Student: The target is Coenzyme Q-binding protein COQ10 START domain-containing protein.

Target sequence: MNLFVLRLRIFIMTKVGSRVFIDAPVERVFSRITQHDICNDWLEFVSSARYTTKEKTGVGASAHHWGQVMGRKMEWDGRVIEWAENDCIVWQAISGTPQAMRMKAVNRVENEGNGTRYSLEVEYMPPYSILGRIMDLVMIKRNIRKMVQHSTQNLKRILEQS

Starting nanobody sequence: QVQLQESGGGLVQPGGSLRLSCTASESTDNIDVWGWYRQISGKERELVARIANHFPITDYSDSVKGRFTITRDNTKNTVYLQMNSLKRGDTAVYYCNAIVDDGDDDKNIWGQGTQVTVSS

Predicted structure:
């Protein structure tokens, strides 16, 4: 018998991230990522997003999202929980599909030479239904990492084309 | 790159016990899964046991359930295999495995193996 009271209490948030250099000023990169209602242009997790608050910037700005992970369609509400101009935006999923997809996305921009080092880190909790299958944990992490890597490369491509 | 070093193999009588150790050459933070595999002479390498590095989850082959126990000590970058009630059929080269996330992809890293011989 596992001494931990519930499997939910033993869950540890898993982190995956990607960093990419973008040949554009920090202000341009930051401005682009703040346009969350068109984030589906680059953010592979999201098919569509729509603000649910009048405020579109700053802590408390919120949106409804439609998207998918590993072919499974999902909907969730997210809210900005951290905002530092030209530095960091953190989105937190606050409601939606199963608890295993309680995602937090950390966006950071930093000056690097004449351009920007953009970082996207996604934190998530693996679904309880797969905790008895160690190799499923590896497969899910691999897929989420690829989605994060694709997202950072997409943003790079979009910003460097203009 | 992470390197794995096994120890603890040897000769033991049927019904006896051995404890294998495997130490990683550097920090284990990027290890997702530790594993023990074995290769019985003339057969393909087969799973013995796995343990998640960040969750208290283990997996055992049916042939060793109840006799073998995998554990880890992250402070020592080490995984262990306690082998009890050994049988002649457990004679094999035992390999340590780690699935390592290197930031871009995952990789299987293998030790060089340690011989376990169960014979009277």

All structures and outcomes here are computed predictions, with no binding measured.

True or false: the first candidate, T28S/D106E, strengthens predicted binding.

Tutor: True, predicted binding improves, and this becomes the running best. In the binder's CDR3, D106 forms a salt bridge with target R142. The longer E106 bridges to both R142 and R145 and rests against target K141. Position 28 in CDR1 has no stable contact either way. In CDR2, P56 and I57 gain contact with target Y128, while I57 leaves target L131. The replacements arrive together, so neither can take the credit alone.

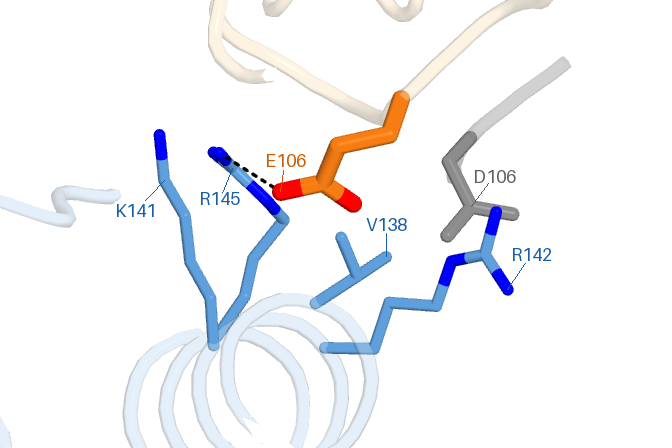
D106E beside target K141, R142 and R145, with the old side chain gray, the new one orange and target residues blue. The close-ups each come from a single predicted structure, whose polar contacts are dashed; the text follows the consensus of the predictions, so the two can differ.

Student: How does I57S/G103E bind compared with the running best?

Tutor: It is predicted to bind more weakly and is dropped. Binder I57 lies against target Y128 and I134; serine keeps I134 and hydrogen-bonds to the target's L131 backbone, but loses Y128. In CDR3, position 103 switches its backbone hydrogen bond from target R145 to Q149. Lost hydrophobic contact or lost glycine flexibility could be responsible.

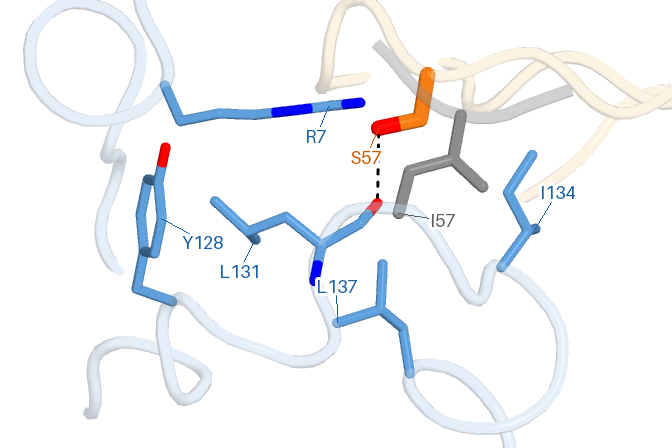
I57S with target Y128, L131 and I134.

Student: Verdict on D104N?

Tutor: Neutral in the prediction, so the running best stands. Both aspartate and asparagine at this CDR3 position make a backbone hydrogen bond to target Q149, which suggests that the charge contributes little.

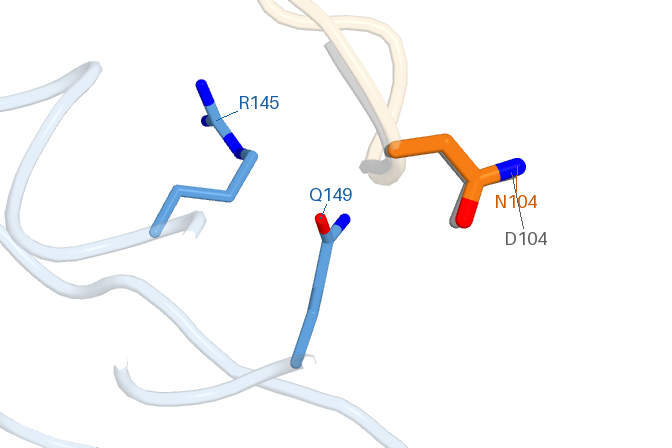
D104N with target R145 and Q149.

Student: Rate I57L as positive, negative or null for affinity.

Tutor: Positive, the prediction says, and it joins the running best. Leucine keeps isoleucine's contacts with target Y128 and I134 and also reaches L137. The two side chains are the same size, but leucine branches farther from the backbone, which may fit this hydrophobic patch better.

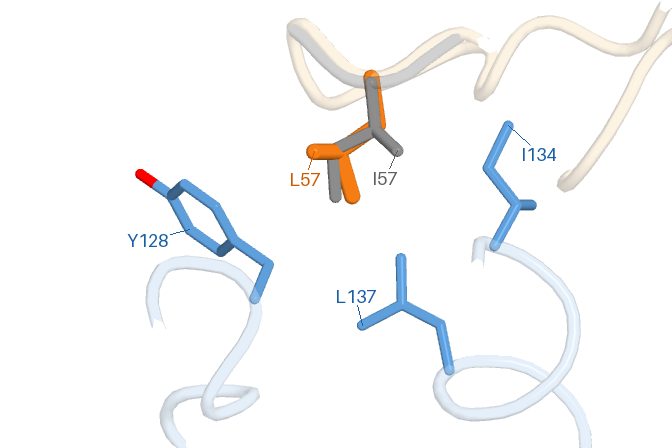
I57L with target Y128, I134 and L137.

Student: Is D32L expected to keep, gain or lose binding?

Tutor: It is expected to lose a great deal, so D32 stays. This CDR1 aspartate forms a salt bridge with K141 on a target helix. Leucine still touches the lysine but cannot balance its charge, the likely cause of the loss. Binder G103 also gives up its backbone hydrogen bond to target R145.

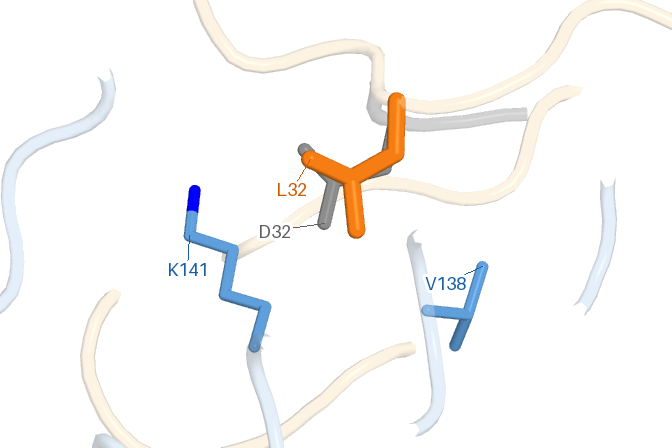
D32L with target V138 and K141.

Student: True or false: D101R strengthens binding.

Tutor: False; predicted binding gets far weaker, and the candidate is discarded. D101 in CDR3 makes salt bridges with target K141 and R145. Arginine would bring a positive charge to that positive patch, so repulsion is plausible. The variant cannot be placed reliably on the target, however, so its contacts are unknown.

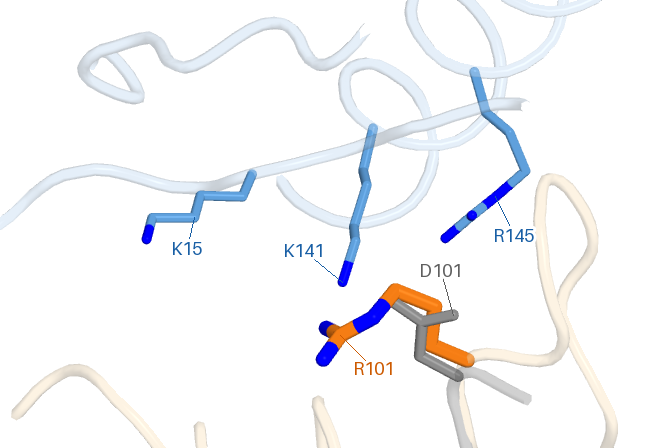
D101R laid onto the earlier design's pose, with target K15, K141 and R145.

Student: Describe how G103L binds compared with the running best.

Tutor: More weakly, as modelled, so glycine stays. Leucine touches target V16, but the backbone hydrogen bond that binder G103 makes to target R145 disappears. Glycine allows backbone shapes and close approaches that other residues resist, and the loop may depend on that.

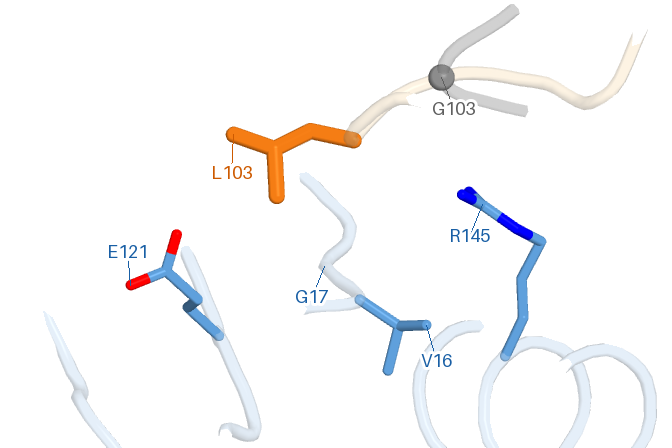
G103L with target V16, G17 and R145.

Student: What is the verdict on D101W?

Tutor: Detrimental to predicted binding, and it is not kept. The salt bridges to target K141 and R145 give way to tryptophan lying against R142, R145 and K146, and the binder shifts. Its D32 changes partner from target K141 to R142, while its R50 and I99 lose target M135. The ring's new contacts apparently cannot repay those losses.

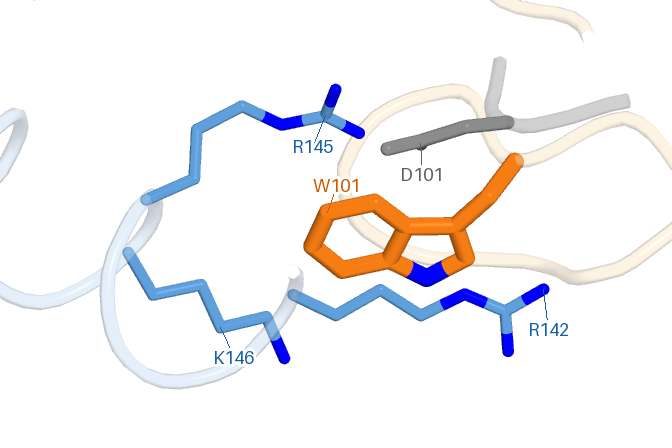
D101W with target R142, R145 and K146, the old binder laid onto the new pose.

Student: Is E106D positive, negative or null for affinity?

Tutor: Null, by prediction, so E106 is retained. In the running best, glutamate touches target K141 and pairs with R145, whereas aspartate touches and pairs with R142. Either acid seems to serve. This reverses half of the first candidate at no clear cost, which cautions against crediting that gain to the longer side chain alone.

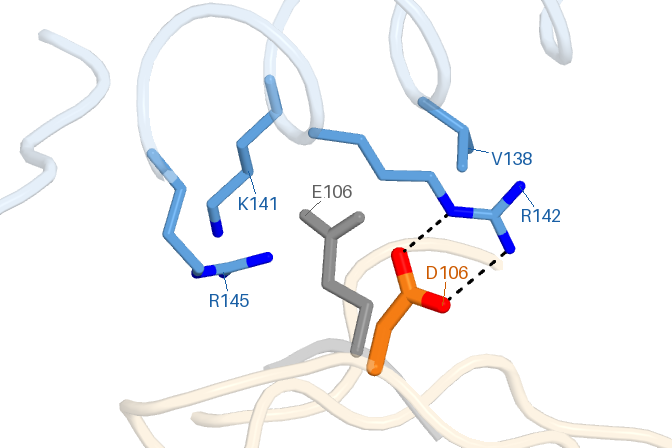
E106D with target K141, R142 and R145.

Student: Should D101N keep, gain or lose binding?

Tutor: It is expected to lose binding, and D101 remains. Asparagine still touches target K141, but the salt bridges to K141 and R145 are gone. Because it nearly matches aspartate in shape, this is the cleanest sign that the negative charge itself matters here.

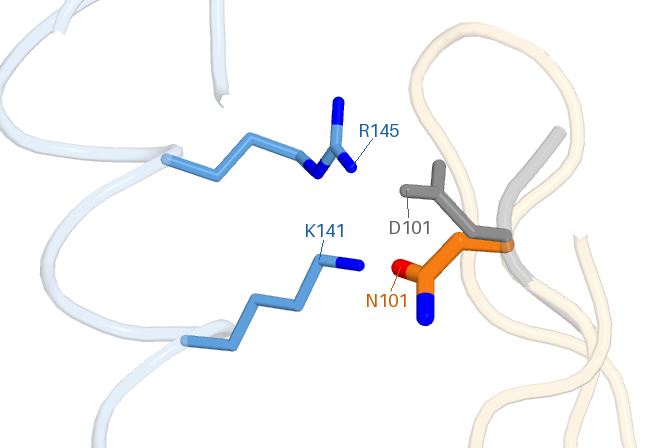
D101N with target K141 and R145.

Student: True or false: L57R/D101L tightens binding.

Tutor: False; computed binding is far weaker, and neither replacement is kept. Binder L57 sits against target Y128, I134 and L137, and binder D101 pairs with target K141 and R145. No dependable arrangement emerges for the variant. A charge facing the hydrophobic patch and a hydrocarbon facing the basic one could both hurt, but their shares cannot be separated.

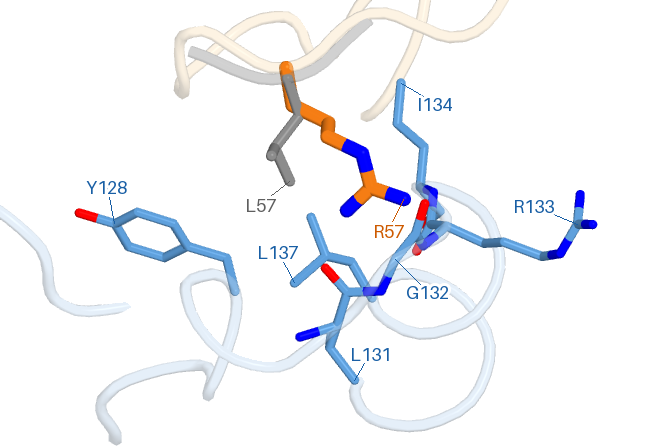
L57R laid onto the earlier design's pose, with target Y128, I134 and L137.

Student: How does D104Y compare with the running best?

Tutor: It is predicted to bind far more tightly and becomes the new running best. Aspartate offers only a backbone hydrogen bond to target Q149. Tyrosine lies across G17, S18, R19 and E121 on the target's strands and hydrogen-bonds to E121. Binder G103 now forms a backbone-to-backbone hydrogen bond with target G17, and binder D101 adds packing and a backbone hydrogen bond to target K141. A broad ring with a polar tip probably suits this surface and helps seat the whole loop.

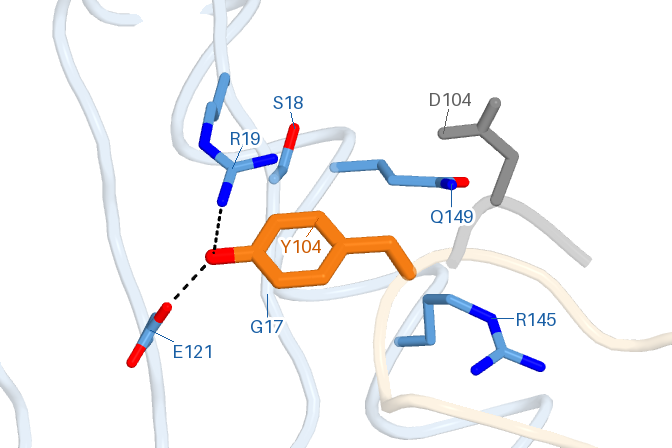
D104Y with target G17, S18, R19 and E121.

Student: Verdict on H54M?

Tutor: Neutral as modelled, so H54 stays. This CDR2 histidine only grazes target I12. Methionine makes fuller contact with it, but apparently too little to matter.

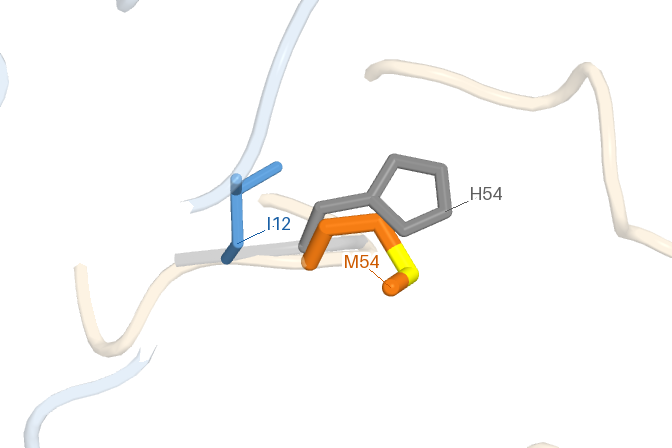
H54M with target I12.

Student: How would you rate T58V/D105V for affinity?

Tutor: Most likely null, going by the prediction, and the running best is unchanged. Before and after, position 58 in CDR2 just brushes target I134, and position 105 in CDR3 hardly reaches target R145. Binder D59 gains contact with target I134, without evident benefit.

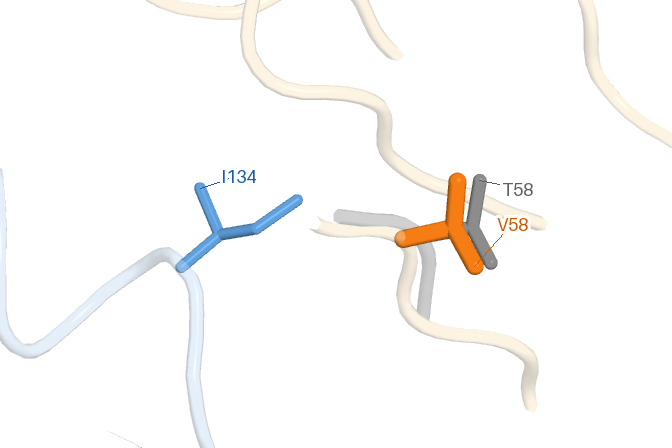
T58V with target I134.

Student: Would H54D be expected to keep, gain or lose binding?

Tutor: It is expected to keep it, with no gain to carry forward. Histidine's faint contact with target I12 vanishes, and aspartate finds no lasting partner. Binder F55 also loses target L137, yet the outcome hardly moves. As with methionine, position 54 looks peripheral.

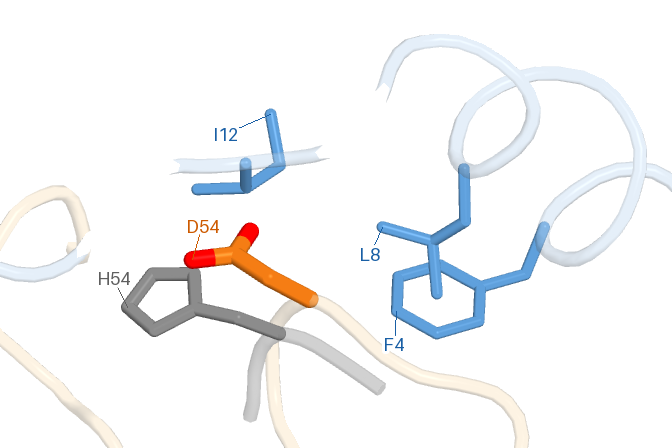
H54D with target F4, L8 and I12.

Student: Which design is the best overall?

Tutor: The one carrying T28S/I57L/D104Y/D106E. It is predicted to bind far better than the starting nanobody, and its interface is modelled with confidence.

Final sequence: QVQLQESGGGLVQPGGSLRLSCTASESSDNIDVWGWYRQISGKERELVARIANHFPLTDYSDSVKGRFTITRDNTKNTVYLQMNSLKRGDTAVYYCNAIVDDGYDEKNIWGQGTQVTVSS

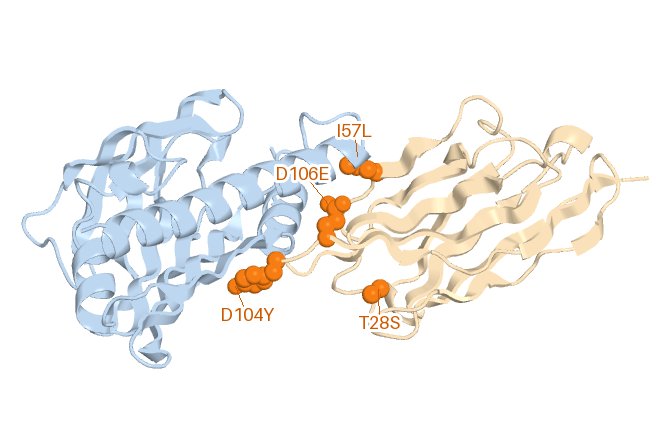
The whole final complex, with the target pale blue, the binder pale orange and the side chains that differ from the start as orange spheres.

Student: What does this target want from a binder?

Tutor: The predictions favor acidic residues facing the target's basic helix residues K141, R142 and R145. That means aspartate at binder positions 32 and 101, and either acid at 106.

They also favor hydrophobic side chains against the target's patch around I134, with leucine preferred over isoleucine at binder position 57. Binder V33, A52, F55 and I99 contribute contacts in that region too, though no candidate tests them.

On the target's strands, they favor tyrosine at binder position 104, covering target G17 to R19 and bonding to E121, with glycine at 103 alongside it.

They argue against removing or reversing the charge at binder position 101, putting leucine at 32 and adding bulk at 103. Polar or charged residues at 57 look unpromising, although that evidence comes only from paired replacements. The replacements tried at binder positions 54, 58 and 105, on the rim of the interface, leave predicted binding about the same.